# A nanobody against a CCA-adding enzyme domain protein

The target is a CCA-adding enzyme C-terminal domain-containing protein from *Peptoniphilus duerdenii*, and the sequence used may be a single domain of it.

Target sequence: MFEEDVAEKIASDECFSLKDLKIDGYDVMNAGIPQWKFVEQILDDILEMVLDGKIKNEKEELIKVAVKMKNNV

Starting nanobody (VHH): QVQLQESGGGLVEAGGSLRLSCLGSGLTFSILYMGWFRQAPGKEREFVASISPDGTITQYADSVKGRFTISRDNAKNTVYLQMSSLKPEDTAVYYCAGMDKNVKSVWGQGTQVTVSS

This is the structural model for those sequences.
């Protein structure tokens, strides 16, 4: 097993852009964001959290975050 | 490329009903998240209703819940908005829109709905 300092970026499927996220615009729309102008912003914010290592790029986790973000808009 | 065309708008009395249709052209209609939006004079365009690509998830603005129903027929490349219990404040240009999973959208040219008191 690789025990390294920044391994969390390597151990999750490499995520550098929106195409790498395990969720897409449909997942955000399904979560109940009726204002379509915010769908891309929510995805961008989620991507930033993944890049910062604050959340994992895993579909179930990302959907939970999207649902919480819908409640804050 | 997908193109959308609304139809079915017109003048209707308050309390009446009207069905809008949105015909899509293009091979990707059935994979689009579809929606209806409306814009009254001097106001911003606002969300009315949406329906998932397979038709299993629908969403409505609070102002139309219980009065409007969105549906789709993917075999006919058509999305519908059944409007009931219409009010003068429903008067607007109604737009059909589609969005793919990459947040790319397409919009129709709109159809006028006018509700007289």

The site combines the target's helical residues Gly25, Tyr26, Met29, Asn30, Trp36, Val39, Glu40 and Leu43 with its loop residues Asp24, Gly32, Pro34 and Gln35. All mutations are in the binder, which is numbered sequentially rather than by an antibody scheme. No binder described here has been made or assayed, and both structures and binding effects are predictions. Each step is built on, and compared with, the best design so far.

## CDR2 and CDR1 at target Tyr26 and Asn30

The first step, p.Ser52Thr, seems to leave predicted affinity about intact. Serine and threonine alike only graze target Asn30 from this CDR2 position. Elsewhere, the backbone of binder Arg45 gains a hydrogen bond to target Gln35, while binder Ile57 loses its contact with Asn30. The starting design is retained.

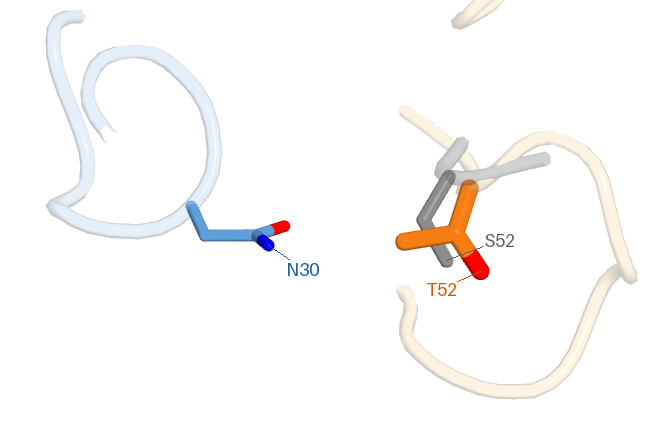
Close-up of p.Ser52Thr near target Asn30, with the old side chain in gray, the new one in orange and target residues in blue. Throughout, dashed lines are the polar contacts of just the one model drawn; the description keeps to bonds found in a majority of the models.

Following p.Pro53Phe, also in CDR2, the modelled complex shows essentially unchanged binding. Proline rests against target Tyr26, and phenylalanine does the same. The larger, aromatic ring finds no new partner, which may be why it brings no advantage, and proline stays.

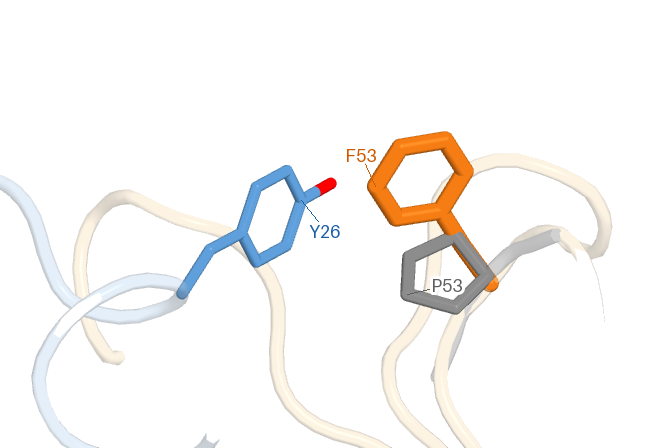
Close-up of p.Pro53Phe with target Tyr26.

In CDR1, p.Tyr33Val appears to impair predicted binding to the target. The tyrosine lies against target Tyr26 and Met29 and forms a hydrogen bond with Asn30. Valine keeps the nonpolar contacts and adds target Trp36, but has no polar group to offer Asn30. The mutation is dropped.

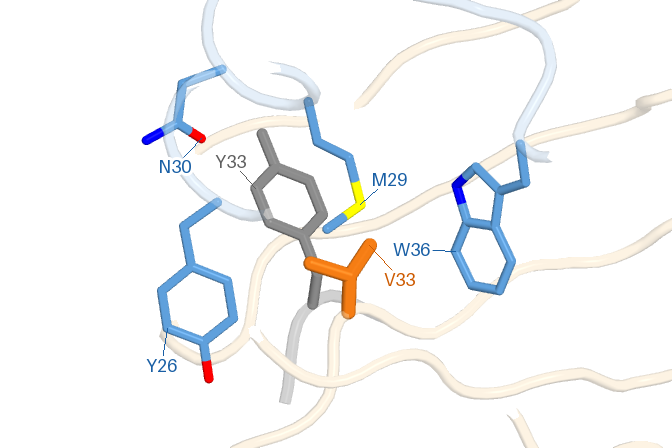
Close-up of p.Tyr33Val with target Tyr26, Met29, Asn30 and Trp36.

The expectation is that p.Tyr33Arg weakens binding. Arginine preserves the hydrogen bond to target Asn30 and the contact with Met29, while exchanging Tyr26 for Trp36. Binder Arg45 again gains its backbone bond to target Gln35, and binder Ile57 leaves Asn30. A hydrogen bond from position 33 thus seems insufficient by itself, and arginine is not adopted.

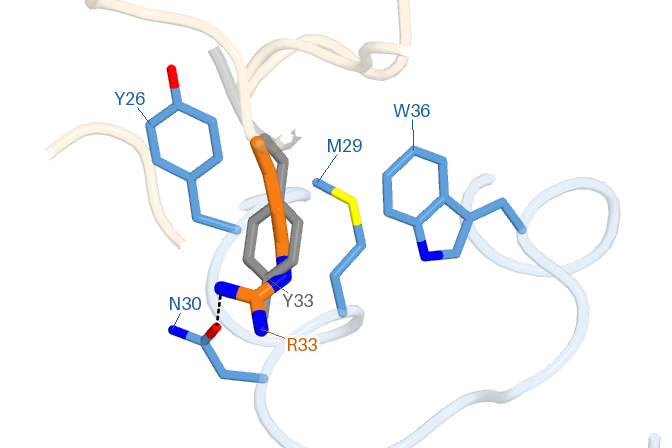
Close-up of p.Tyr33Arg with target Tyr26, Met29, Asn30 and Trp36.

## The surface around target Met29 and Trp36

In CDR3, p.Met99Trp seems to diminish predicted affinity sharply. The binder's methionine nestles against target Met29 and Trp36, whereas the tryptophan variant cannot be placed on the target with confidence. A rigid double ring may be unable to follow a surface that suits a slender, flexible chain. Methionine is kept.

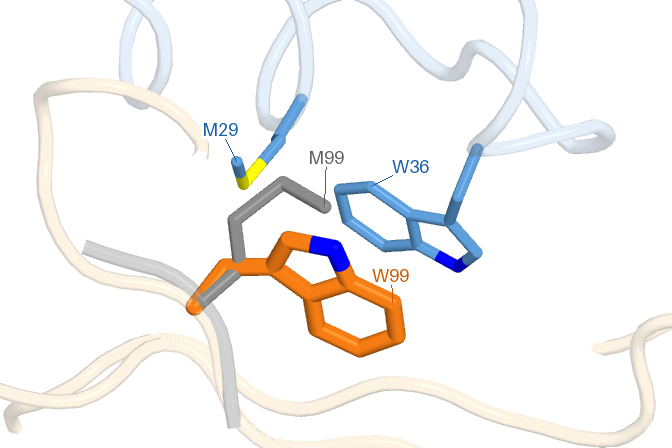
Close-up of p.Met99Trp with target Met29 and Trp36.

Following p.Tyr33Thr, the modelled complex shows improved binding, and this variant becomes the best design so far. Threonine gives up the tyrosine's contact with target Tyr26 and its hydrogen bond to Asn30, and sits against Met29 and Trp36. Small size alone cannot account for the gain, since the similarly shaped valine fared worse than tyrosine. A compact but partly polar residue may suit this spot, although no hydrogen bond from its hydroxyl is seen and the contacts leave the difference unexplained.

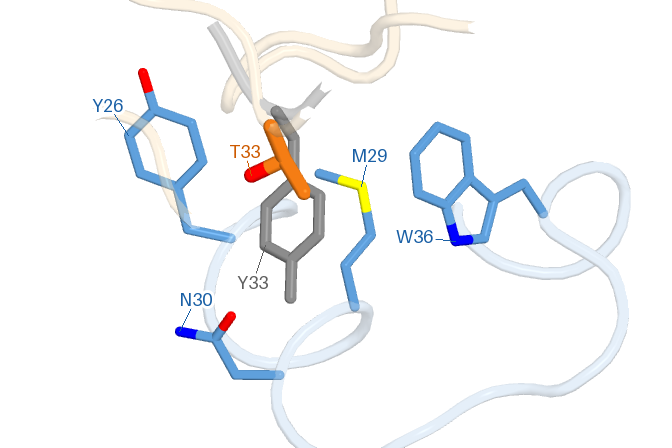
Close-up of p.Tyr33Thr with target Tyr26, Met29, Asn30 and Trp36.

On this new background, p.Ser50Arg appears to impair predicted binding severely. The CDR2 serine only brushes target Trp36, while arginine lies against it and bonds to the backbone of target Met29. However, binder Ile57 loses its contact with target Asn30, and binder Gln59 loses the hydrogen bond it now makes to that residue's backbone. The long side chain probably gains its contacts by displacing its neighbours, and serine remains.

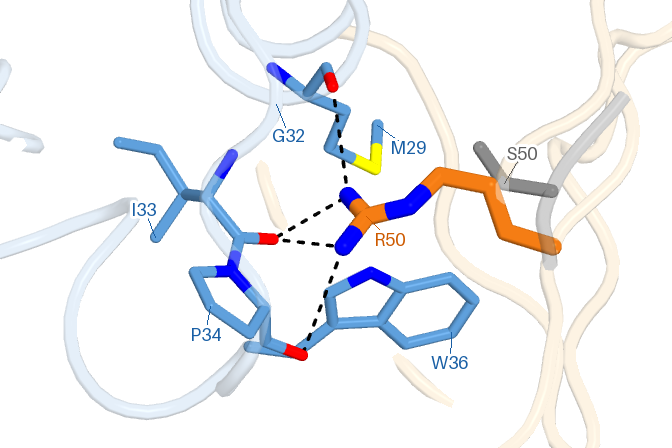
Close-up of p.Ser50Arg with target Met29, Gly32, Ile33, Pro34 and Trp36.

## CDR3 from target Asp24 to Val39

The prediction is that p.Lys101Met greatly weakens binding. The binder's lysine runs along target Asp24 and Tyr26, and its backbone forms a hydrogen bond with that of target Gly25. Methionine is similarly long but uncharged, and the variant has no reliable binding arrangement. A positive charge near the acidic Asp24 may matter, although no salt bridge is identified. Lysine is retained.

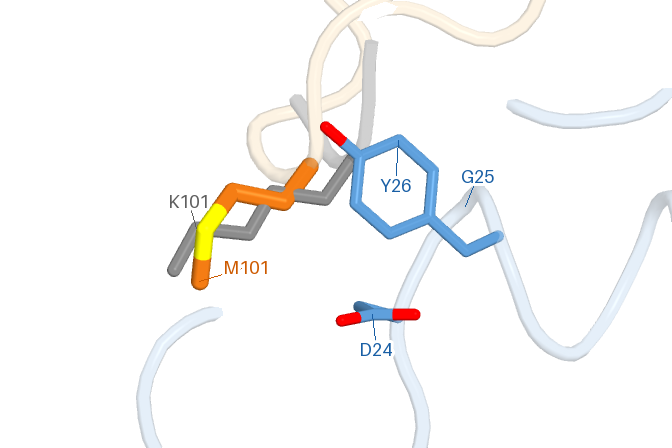
Close-up of p.Lys101Met with target Asp24, Gly25 and Tyr26.

Next door, p.Asp100Ile seems to diminish predicted affinity markedly. The aspartate makes only glancing contact with target Tyr26 and Met29, yet with isoleucine no convincing complex emerges. Such light contact does not explain the loss; perhaps the small, charged residue helps shape CDR3. The mutation is discarded.

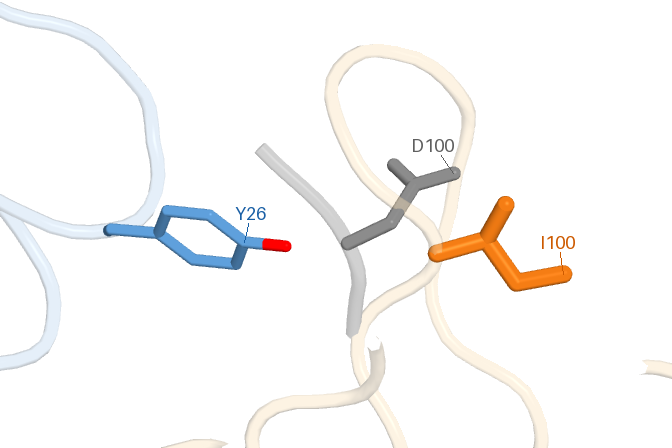
Close-up of p.Asp100Ile near target Tyr26, with the variant superimposed on the earlier design's pose.

Following p.Met99Trp, now introduced alongside binder Thr33, the modelled complex shows heavily impaired binding. Here the methionine reaches target Val39 as well as Met29 and Trp36, and the tryptophan variant again lacks a dependable placement. Shrinking residue 33 apparently does not help accommodate the ring, so methionine stays.

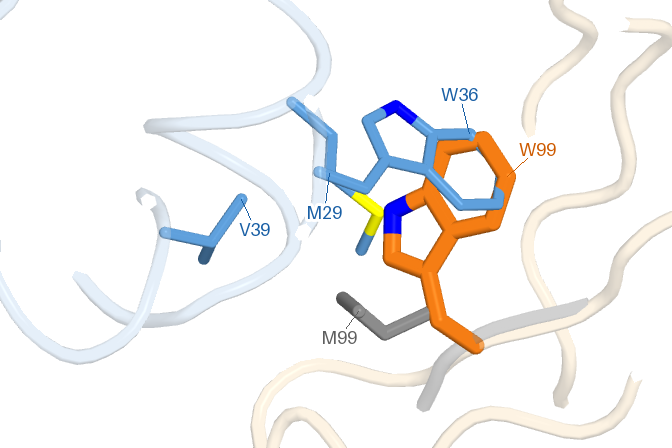
Close-up of p.Met99Trp with target Met29, Trp36 and Val39, the variant superimposed on the earlier design's pose.

At the base of CDR3, p.Gly98Ala appears to impair predicted binding substantially. Glycine scarcely meets target Trp36, but one added methyl group leaves the binder's position unresolved. Glycine fits tight spaces and permits unusual backbone angles, and either property could help present the adjacent binder Met99. It is kept.

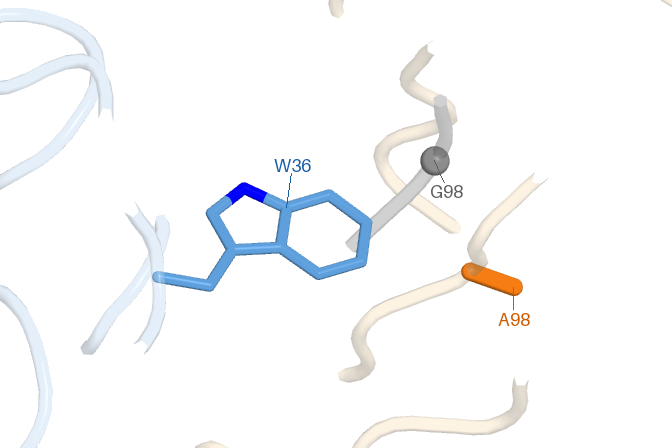
Close-up of p.Gly98Ala with target Trp36.

## The flanks of the site and the adjoining loops

In CDR2, p.Gln59Lys is expected to weaken binding considerably. Glutamine forms a hydrogen bond with the backbone of target Asn30 and leans on target Gly32. With lysine, no credible complex is found. A positive charge may be poorly accommodated beside these uncharged residues, and the mutation is not carried forward.

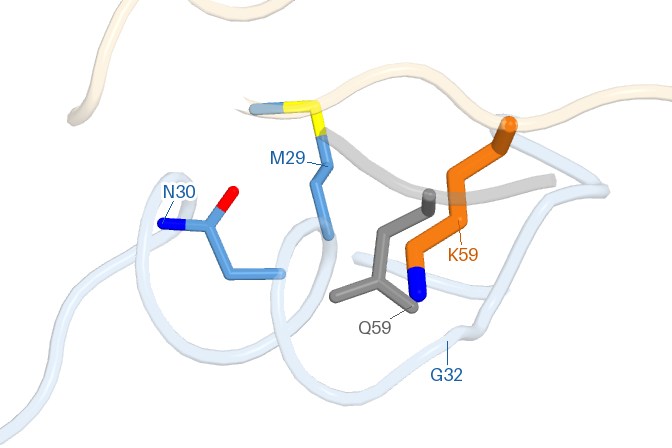
Close-up of p.Gln59Lys with target Met29, Asn30 and Gly32.

In CDR3, p.Val103Phe seems to diminish predicted affinity steeply. Valine fits against target Val39 and Glu40 on the helix, whereas the phenylalanine variant finds no trustworthy orientation. Both side chains are hydrophobic, so size or shape is the likelier obstacle. Valine remains.

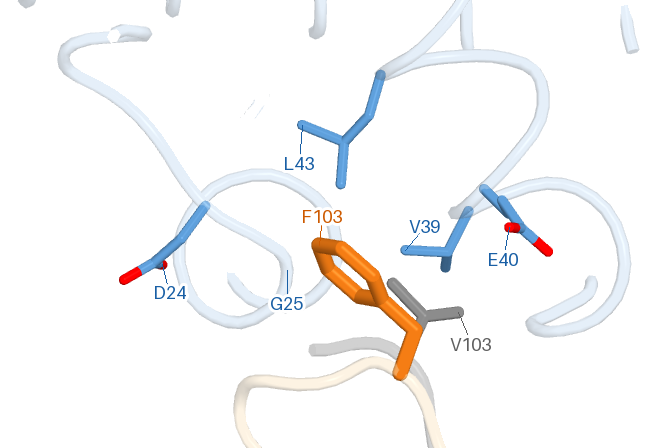
Close-up of p.Val103Phe with target Asp24, Gly25, Val39, Glu40 and Leu43, the variant superimposed on the earlier design's pose.

Following p.Met34Phe in CDR1, modelled binding is greatly impaired. The methionine hardly reaches target Trp36, and its replacement leaves no well-defined complex. This position usually points into a nanobody's core, so a stiff ring might disturb the support for the binding loops. The mutation is set aside.

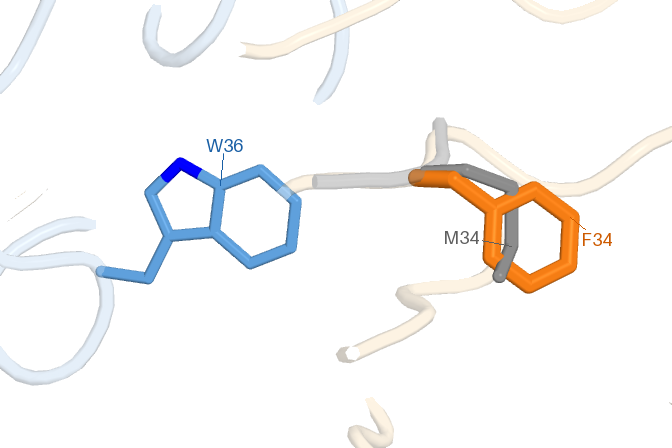
Close-up of p.Met34Phe near target Trp36, with the variant superimposed on the earlier design's pose.

Back in CDR3, p.Lys101Asp appears to impair predicted binding profoundly. Aspartate is too short to reproduce the lysine's reach along target Asp24 and Tyr26, and it would bring a negative charge close to Asp24. Either could explain why the variant has no secure placement, and lysine stays.

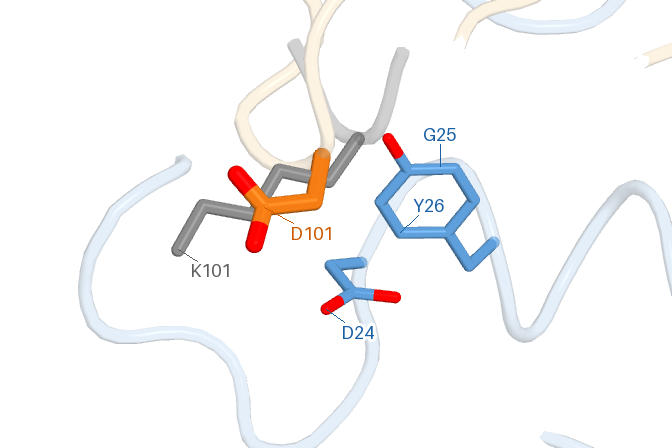
Close-up of p.Lys101Asp with target Asp24, Gly25 and Tyr26.

The expectation for p.Met99Leu is much weaker binding. Leucine resembles methionine in size and hydrophobicity, yet no reliable complex forms to preserve the contacts with target Met29, Trp36 and Val39. Together with the tryptophan results, this suggests that the patch needs an unbranched, flexible chain. Methionine is again retained.

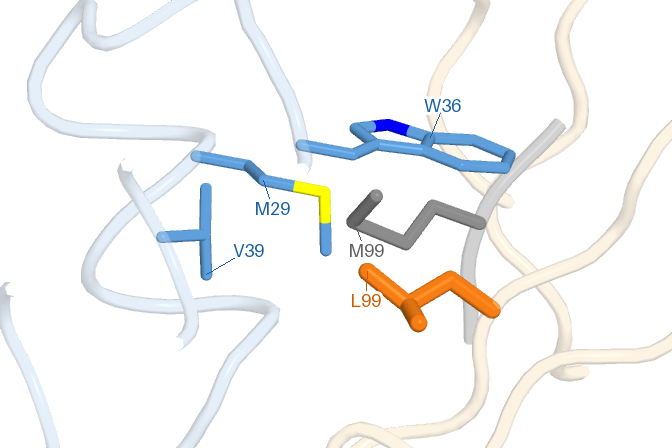
Close-up of p.Met99Leu with target Met29, Trp36 and Val39.

The mutation p.Lys101Thr seems to diminish predicted affinity drastically. Threonine is short and neutral, and the variant cannot be positioned with any certainty. All the replacements tried here could in principle keep the backbone bond to target Gly25, so the lysine side chain, combining length with positive charge beside Asp24 and Tyr26, probably matters in its own right. It is left in place.

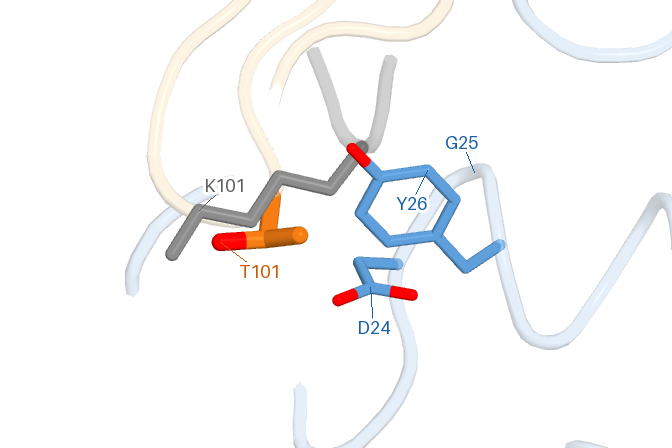
Close-up of p.Lys101Thr with target Asp24, Gly25 and Tyr26.

Following p.Gln59Leu in CDR2, the modelled complex shows improved binding, and this variant becomes the best design so far. Leucine forgoes the glutamine's hydrogen bond to the backbone of target Asn30 and its contact with Gly32, and instead rests directly on Asn30. Since lysine fared so poorly, neutral, nonpolar packing seems to serve this edge better than either a backbone hydrogen bond or a positive charge.

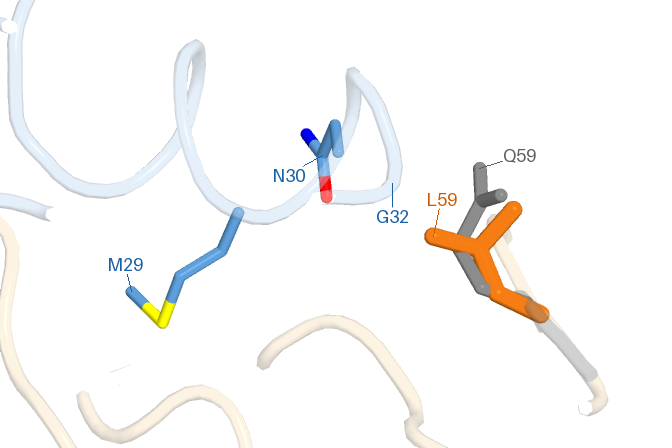
Close-up of p.Gln59Leu with target Met29, Asn30 and Gly32.

In CDR3, p.Asp100Tyr appears to impair predicted binding severely. The aspartate only skims target Gly25, Tyr26 and Met29, but the tyrosine variant yields no convincing complex. As with isoleucine, a larger, uncharged residue is poorly tolerated, perhaps through an effect on loop shape that the contacts do not reveal. Aspartate is kept.

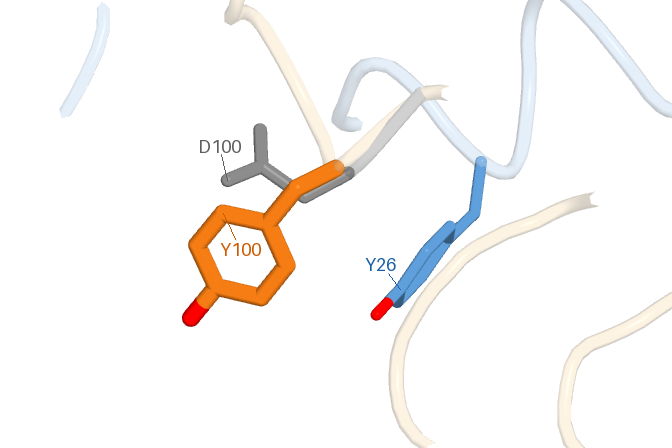
Close-up of p.Asp100Tyr near target Tyr26, with the variant superimposed on the earlier design's pose.

## The complete interface

The best design overall is p.Tyr33Thr + p.Gln59Leu. It is predicted to bind far better than the starting nanobody, with moderate confidence in the modelled interface.

Final sequence: QVQLQESGGGLVEAGGSLRLSCLGSGLTFSILTMGWFRQAPGKEREFVASISPDGTITLYADSVKGRFTISRDNAKNTVYLQMSSLKPEDTAVYYCAGMDKNVKSVWGQGTQVTVSS

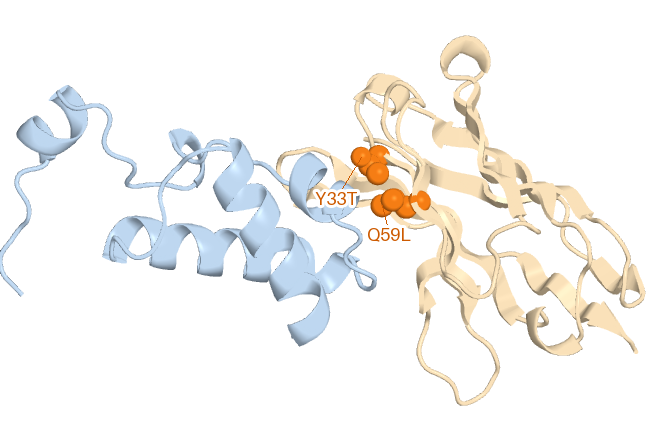
The whole final complex, with the target in pale blue, the binder in pale orange and the side chains that differ from the start as orange spheres.

## What the target asks of a binder

The predictions favor close, largely nonpolar packing around target Met29 and Trp36, supplied by a flexible methionine at binder position 99 and a compact threonine at 33. They favor a long, positive lysine at 101 beside target Asp24 and Tyr26, a small valine at 103 against Val39 and Glu40, and leucine at 59 on Asn30.

The rest of the modelled interface comes from binder Phe37 and Ala97 on target Trp36, Phe47 on Pro34, Ile57 on Asn30 and Pro53 on Tyr26. The backbones of binder Ile31, Arg45 and Lys101 form hydrogen bonds with target Tyr26, Gln35 and Gly25, respectively. Threonine at binder position 52 and phenylalanine at 53 are tolerated without clear benefit.

The predictions disfavor arginine at binder positions 33 and 50, valine at 33, lysine at 59, leucine or tryptophan at 99, phenylalanine at 103, and neutral or acidic replacements at 101. They also favor keeping binder Met34, Ser50, Gly98 and Asp100, which make little contact with the target but tolerate none of the larger residues tried. On this surface, they reward fit over added bulk or additional side-chain hydrogen bonds.